# Mutants of a minibinder against a Dokdonia tetratricopeptide repeat protein

The target, a tetratricopeptide repeat-containing protein from Dokdonia, or possibly one domain of it: MEKLNEEDISKLKNAIKLQKNDSDEEALSILWDLYKRNSENGKVIGLLGLILAKTGQRAKAIPYLEKAITISPRNELVSMSLYISYAEIEKHDITFNVIFEYLKLYPADLYLITLEELLEGLLEGYGTTYKDKIIFYAIKNEVPIPVELQ

The starting 65-residue minibinder: SRRKLRERVAEETGGSSKILPYIAESIPFFNLYFPKLIEIYFSSKDPSEEIRALLEEYREKMAKE

Co-folded model of the target and the binder:
């Protein structure tokens, strides 16, 4: 894992503060500079991808989010931002793959909302190709299964 | 809007693609909390506990609406 020096750690923390206050373009400016010197650091890459996605640049964000999840697969926010970005550019099978690749390794926290909505979708006839996986991961994460699907 | 997108995707794909736009409509939680979620995942030692607190706050907010 590529490590940041102390100055770059401070810059990363500042970028996080800036984006929290909606100074996203200033945060991105810092992150592009950090990326030039730290092109294999998962936190830099992940935060860059997340802010690109936050500012509506979903297609541009995808390669950074993908590299970040490869380096640091446990970051649920990166995983969810990735699947949402693929869904927005209409790559539907890839979207489901991103969701399930995360859930086979880690428990759901944010993904609890996704699982609830996927179950509701099944009741309305959506996502039936993935019914068994949706139900499996819902049970694994203790999300109640509607009676109609039991 | 998103309902029209779901209907168009369903018409073109025979139904299975509707679930993806339906998932994307869960984004209101993300739009509400995205800056805080970034802070939690990049600064917190225990993201799961802070995430559970945000989910509870969201559910309380939605129950009032």
């Amino acid at each position: 894992m590529e490590k940041l020096n102390e100055e770059d750690i401070s810059k990363l923390k500042n970028a996080i503060k800036l984006q929290k206050n909606d100074s996203d373009e200033e945060a991105l400016s810092i992150l592009w500079d950090l990326y030039k010197r730290n092109s294999e650091n998962g936190k830099v890459i992940g935060l860059l991808g997340l802010i690109l996605a936050k500012t509506g640049q979903r297609a541009k964000a995808i390669p950074y989010l993908e590299k970040a999840i490869t380096i640091s697969p446990r970051n649920e926010l990166v995983s969810m931002s990735l699947y949402i970005s693929y869904a927005e550019i209409e790559k539907h099978d890839i979207t489901f793959n991103v969701i399930f690749e995360y859930l086979k390794l880690y428990p759901a926290d944010l993904y609890l909302i996704t699982l609830e909505e996927l179950l509701e979708g099944l009741l309305e006839g959506y996502g039936t190709t993935y019914k068994d996986k949706i139900i499996f991961y819902a049970i694994k994460n203790e999300v109640p299964i509607p009676v109609e699907l039991q | 809007s998103r309902r029209k997108l779901r209907e168009r995707v369903a018409e073109e794909t025979g139904g299975s693609s509707k679930i993806l736009p339906y998932i994307a409509e869960s984004i209101p939680f993300f739009n509400l909390y995205f800056p805080k979620l970034i802070e939690i995942y990049f600064s917190s030692k225990d993201p799961s506990e802070e995430i559970r607190a945000l989910l509870e706050e969201y559910r309380e907010k939605m129950a009032k609406e």

The site is mostly helical. On the target, nonpolar L47, L50, L77, I84, F96, L110 and I113 lie among charged residues such as K20, D109, E116, E117 and E120. Every structure and change in binding here comes from computation, not experiment.

Each mutant is made from the incumbent, the best design so far. Replaced residues are the binder's, and the residues they touch are the target's.

## The start of helix 2 and its contacts with helix 3's part of the site

The first mutant is L5->V/Y22->L. L5, in helix 1, has no lasting contact, while Y22, in helix 2, lies against E117, E120 and G121. Predicted affinity is about the same, so the starting design stays. L22 keeps E117 and G121 and reaches L118 and Y126, apparently an even trade.

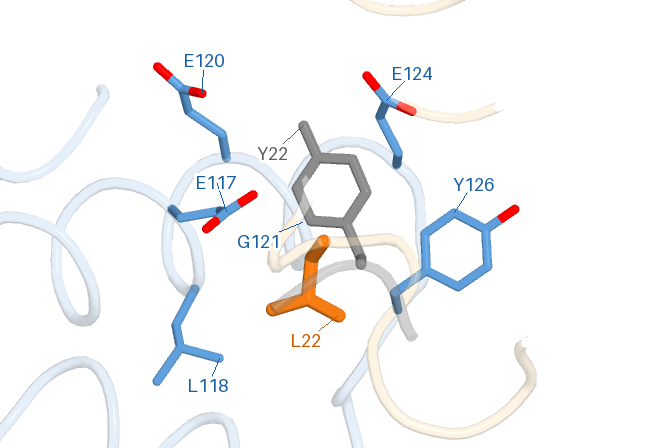
Y22->L near target E117, L118, G121 and Y126, with the old side chain gray, the new one orange and target residues blue. In every panel, a dashed line is a polar contact in that particular model; some don't hold up in repeat predictions, and the text doesn't count them.

In E25->M/S48->A, E25 grazes E117, and S48, in helix 3, hydrogen-bonds to D109. The pair is computed to be neutral and is not kept. M25 rests on I113 and E117, perhaps offsetting the bond that alanine cannot make.

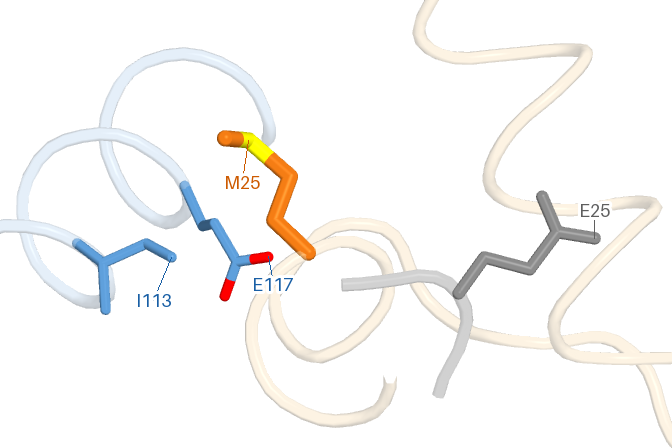
E25->M beside target I113 and E117, with the old binder laid onto the new pose.

Y22->L/Y41->F/I51->T combines the earlier leucine with changes to Y41, which hydrogen-bonds to E76 and touches L77 and L110, and I51, which touches D109 and L110. This mutant is expected to be a stronger binder and becomes the incumbent. L22 now reaches F96, while F41 and T51 keep their predecessors' neighbors without the E76 bond. Threonine may suit charged D109 better than isoleucine does, but no replacement can be credited alone.

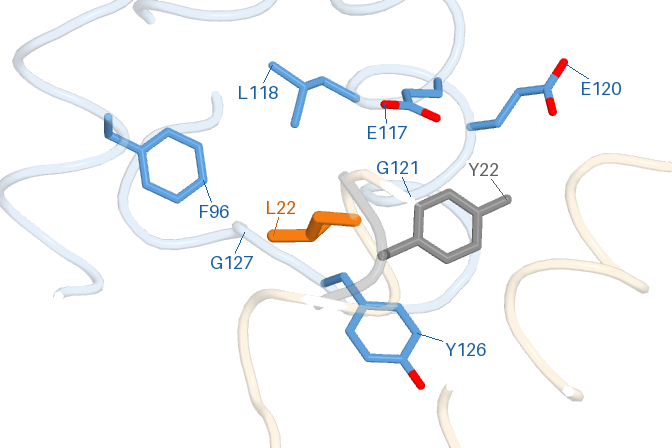
Y22->L among target F96, L118, G121 and Y126.

## Helix 2 against L50, L77 and I84

R3->I/I38->F/E39->K alters R3, which brushes E124; I38, which sits against Q19, L50 and L77; and E39, which forms a salt bridge with K20. Predicted affinity is far lower. F38 shifts toward I16 and L47, leaving Q19 and L77, and K39 loses the bridge. Both the bulkier ring and the reversed charge are plausible causes.

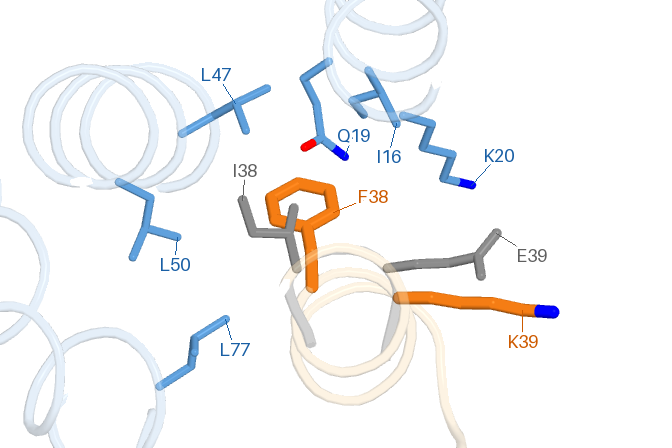
I38->F/E39->K near target I16, K20, L47, L50 and L77.

L22->I/I38->F pairs that phenylalanine with a change to L22, which touches F96, L118, G121 and Y126. The result is strongly unfavorable in the computation. I22 loses F96 and G121, and F38 shifts as before. Two large losses sharing I38->F suggest the ring fits poorly, though it is never tested alone.

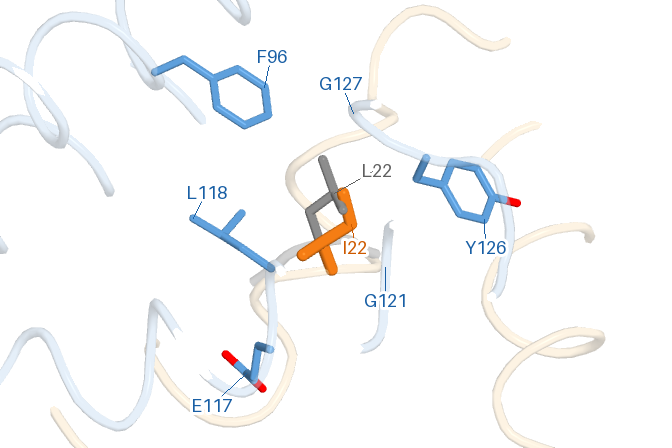
L22->I near target F96, E117, L118 and Y126.

In L37->E/T51->N, both original residues touch L110, with L37 also on L77 and T51 on D109. A much weaker binder is expected. E37 keeps only L77, and N51 only L110. Placing a carboxylate against leucine is probably costly, since it sheds water without gaining a polar partner.

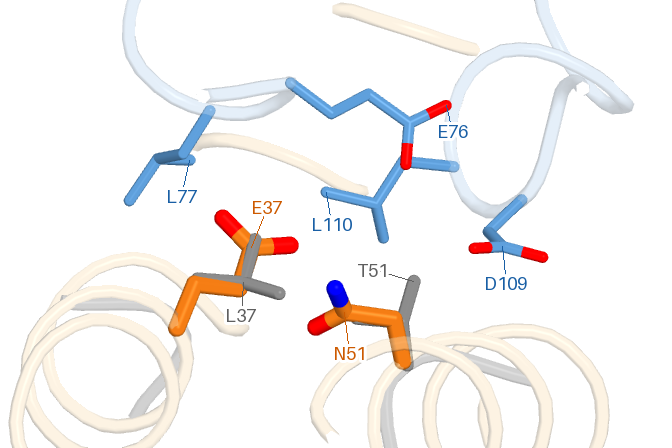
L37->E/T51->N near target L77, D109 and L110.

F30->L/F42->Y changes two rings: F30 touches L77, M80, S81 and I84, and F42 touches K43, L47 and L50. The mutant is superior by the score and takes over as incumbent. L30 retains only I84, whereas Y42 keeps its neighbors, adds I16 and hydrogen-bonds to N75. Either the added contacts at 42 or reduced bulk at 30 could explain the gain.

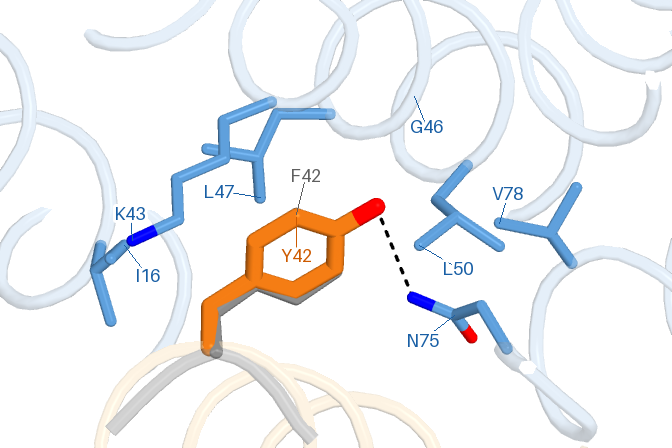
F42->Y among target I16, K43, L47, L50 and N75.

R2->F/L30->Y/L55->I replaces R2, salt-bridged to E116 and E120; L30, on I84; and L55, on L112 and I113. Predicted affinity is lower. The bridges vanish and I55 leaves its partners, although Y30 gains L77, M80 and a hydrogen bond to S81. More contacts at one position do not guarantee a better design.

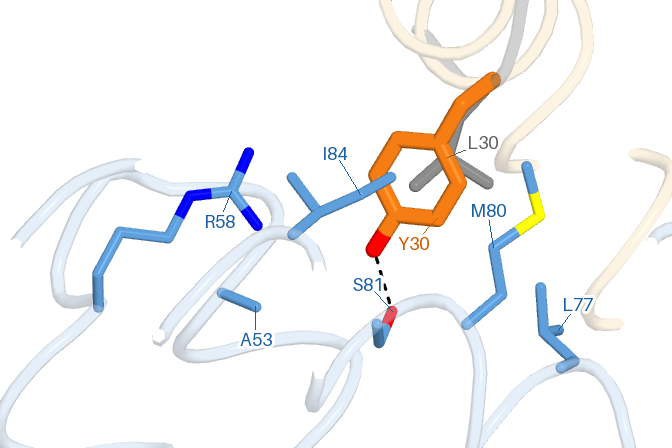
L30->Y near target L77, M80, S81 and I84.

## The flanks of helix 2

In I23->L/E25->S/L55->I, I23 touches Y83, I84 and A87, E25 touches I113 and bonds to E117 through the backbone, and L55 lies on L112 and I113. The mutant is level by the score and is set aside. L23 keeps only Y83 and I55 only I113, while S25 adds a hydrogen bond to E117 that may compensate.

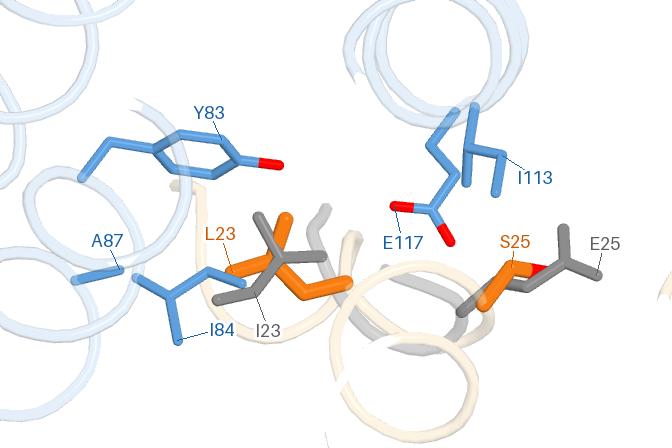
I23->L/E25->S near target Y83, I84, I113 and E117.

N31->R/P35->S changes N31, which skims R58, and P35, which touches K20 and K54 and makes a backbone hydrogen bond to Q19. Predicted affinity hardly moves, and the incumbent stands. R31 only brushes E88. S35 keeps the Q19 bond and adds bonds to D22 and K54, so polar contacts seem able to substitute for proline's packing.

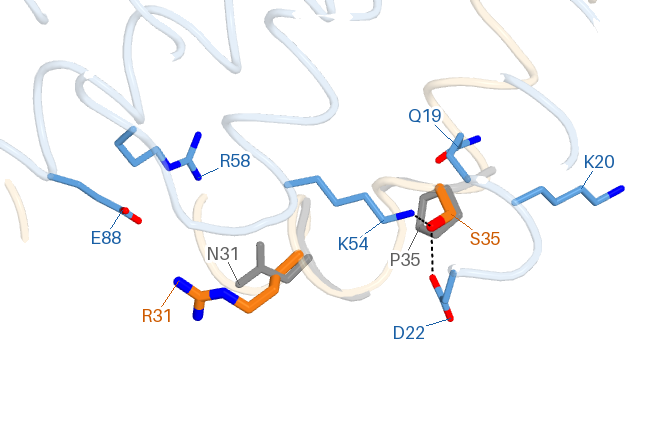
P35->S/N31->R near target Q19, D22, K54, R58 and E88.

L22->D/Y42->I/R59->I alters L22, beside F96 and L118; Y42, between I16, L47, L50 and N75; and R59, salt-bridged to E116. The combination is far inferior by the score. D22 and I59 have no stable contacts, and I42 loses K43 and the N75 bond. Aspartate probably suits neither the nonpolar patch nor the nearby glutamates, but all three replacements may contribute.

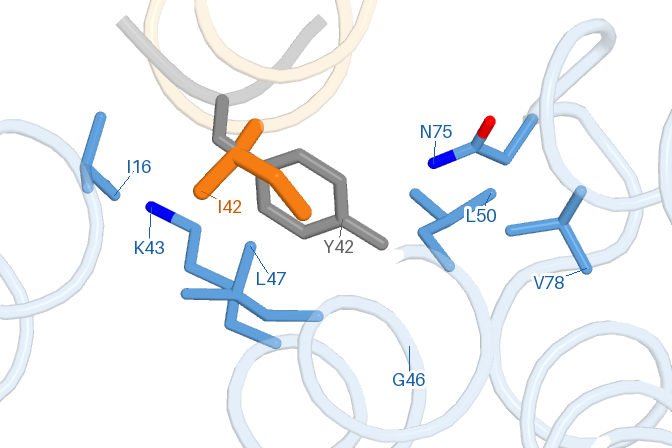
Y42->I near target I16, K43, L47, L50 and N75.

In A24->W/E25->V/L37->V, A24 and E25 make backbone bonds to E117, with E25 also on I113, and L37 touches L77 and L110. Predicted affinity falls sharply. Those contacts all persist, so they do not explain the loss. Tryptophan's bulk, or valine's shorter reach and poorer helix propensity, may be responsible.

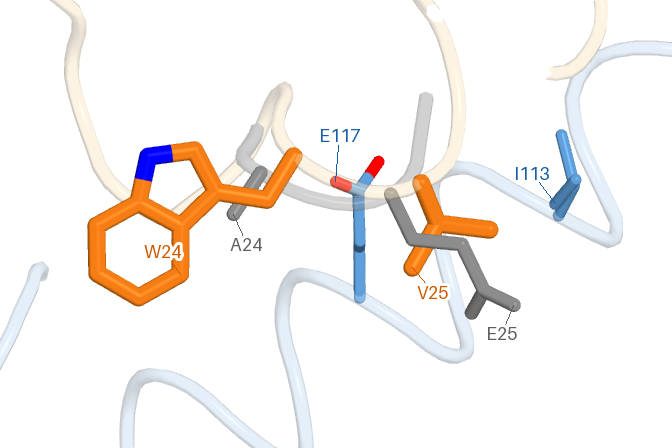
A24->W/E25->V beside target I113 and E117.

K18->P/L20->Q/E25->Y changes the loop residue K18, on H92, along with L20, on E88, and E25, on I113 and E117. The mutant is expected to bind about as well and is not adopted. P18 moves to E90, Q20 loses contact, and Y25 keeps the backbone bond. That bond needs no particular side chain, which may explain the tolerance at 25.

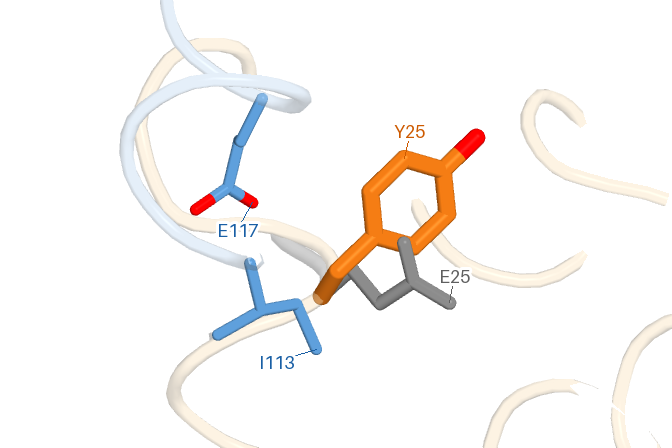
E25->Y beside target I113 and E117.

K18->P/P35->S again takes up K18, on H92, and P35, on Q19, K20 and K54. The computed effect is negligible, leaving the incumbent in place. P18 stays on H92 and S35 again bonds to D22 and K54, suggesting that both positions are permissive.

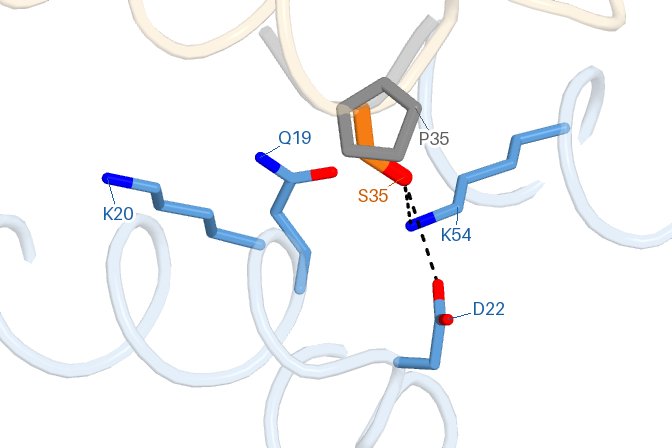
P35->S near target Q19, K20, D22 and K54.

R2->F/P35->S couples the same serine with replacement of R2, which bridges to E116 and E120. Predicted affinity is essentially unchanged, so neither is kept. F2 makes no lasting contact, and S35 bonds to Q19 and K54. Since R2->F and L55->I have each now appeared in a neutral mutant, L30->Y becomes the likeliest cause of their earlier joint loss.

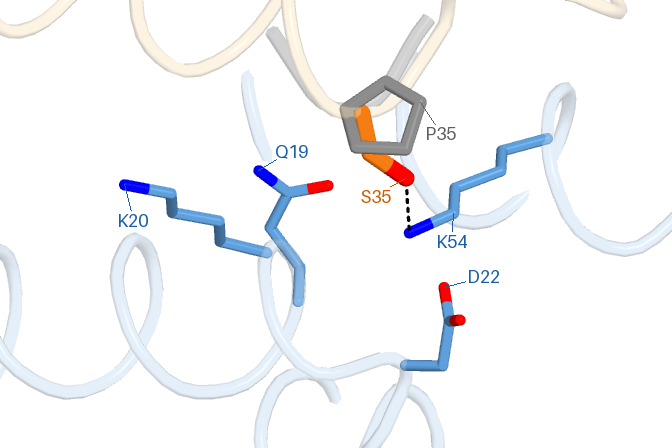
P35->S among target Q19, K20, D22 and K54.

## The two ends of helix 2

R6->K/K18->R/Y42->R changes R6, which bridges to E120 and E124; K18, on H92; and Y42, on I16, K43, L47, L50 and N75. A weaker binder is expected. K6 keeps only the E124 bridge, R18 grazes Y126, and R42 retains just I16. Losing the ring's contact with the two leucines is a likely cost.

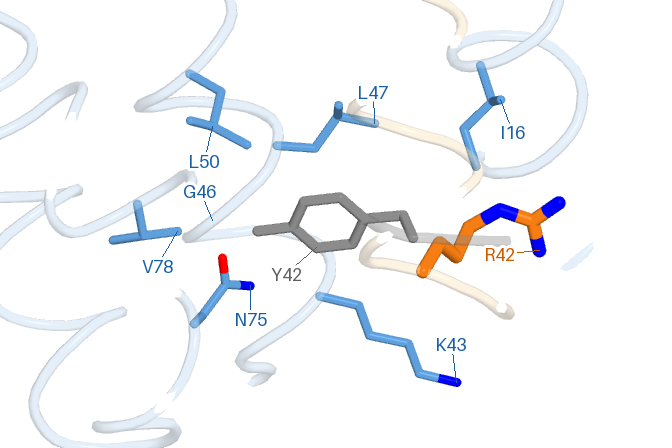
Y42->R near target I16, K43, L47 and L50.

L22->A/Y42->F shortens L22, on F96, L118, G121 and Y126, and removes the Y42 hydroxyl that bonds to N75. The score is about even, and the incumbent remains. A22 makes only glancing contacts, while F42 packs against K43, G46, L47 and L50. The ring thus seems to matter more than its hydroxyl, and the earlier trouble with D22 may reflect charge more than lost bulk.

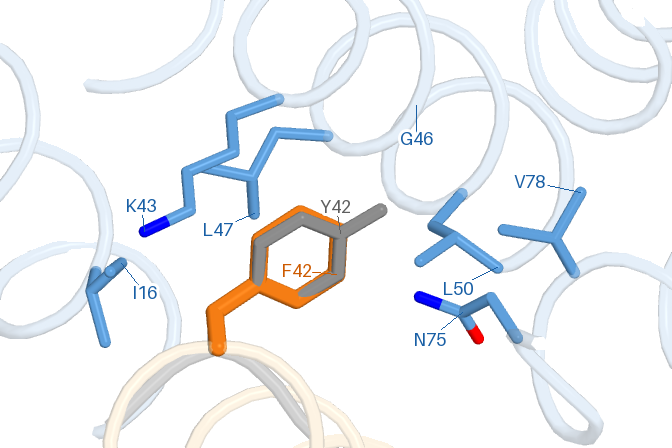
Y42->F near target K43, G46, L47, L50 and N75.

I19->V/L37->K/Y42->E alters I19, a loop residue touching A87, H92, T95 and F96; L37, on L77 and L110; and Y42, on L47 and L50. The set is computed to be highly unfavorable. The model cannot place this binder reliably, so new contacts are unknown. Two charges introduced opposite leucines are the likeliest reason.

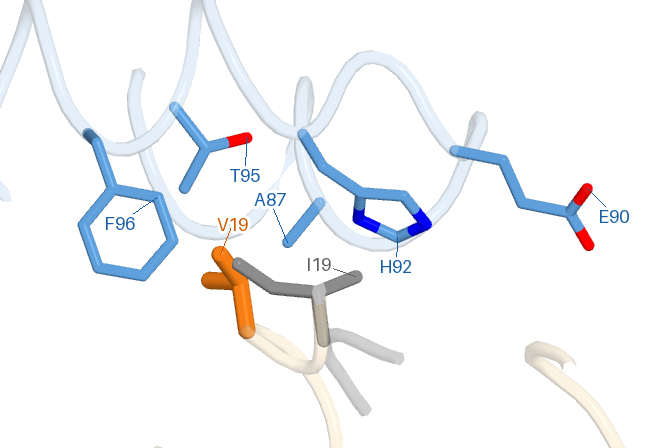
I19->V with target A87, H92, T95 and F96.

I19->Y/L30->E changes the same loop residue and L30, which touches I84. Predicted affinity is similar, and the mutant is not carried forward. Y19 keeps only H92. E30 stays on I84, bridges to R58 and hydrogen-bonds to S81, so a charge may be acceptable where it finds partners.

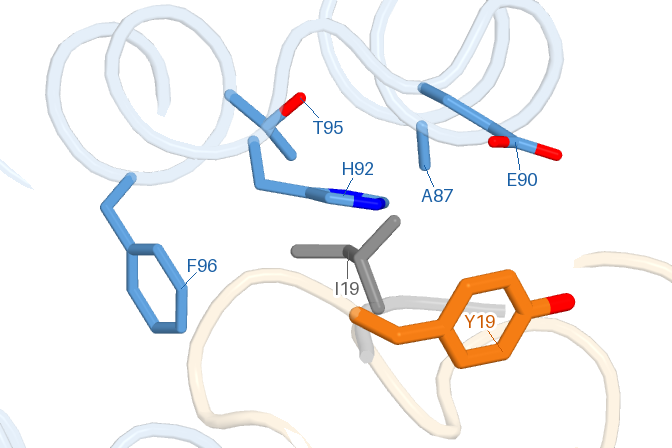
I19->Y near target A87, H92, T95 and F96.

## The whole interface

The best design carries Y22->L/F30->L/Y41->F/F42->Y/I51->T. It is expected to be a stronger binder than the start, and its interface is predicted with confidence.

Its sequence: SRRKLRERVAEETGGSSKILPLIAESIPFLNLYFPKLIEIFYSSKDPSEETRALLEEYREKMAKE

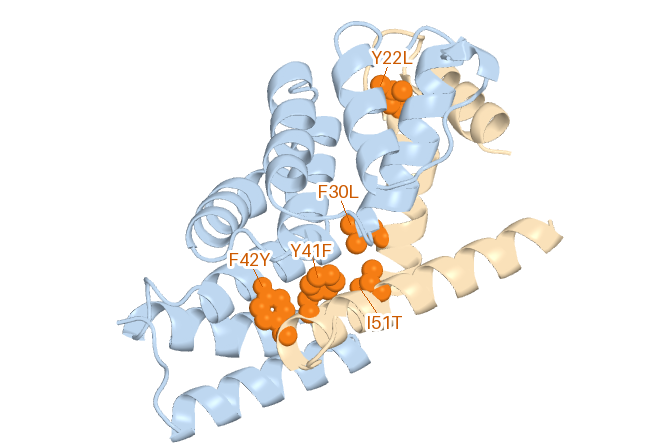
The final complex, with the target pale blue, the binder pale orange and side chains that differ from the start as orange spheres.

The predictions favor a nonpolar face on binder helix 2: leucine at 37 against target L77 and L110, isoleucine at 38 against L50 and L77, phenylalanine at 41, and an aromatic ring at 42 against L47 and L50. They also favor retaining binder E39 opposite target K20, and T51 and R59 near D109 and E116, although these effects are not isolated.

Binder position 22 accepts leucine, tyrosine or alanine, and 30 takes leucine or a glutamate with polar partners. Positions 2, 18, 25 and 35 appear tolerant. The predictions argue against charge at 22, 37 or 42, phenylalanine at 38 and probably tyrosine at 30, with the caution that each was tested alongside other replacements.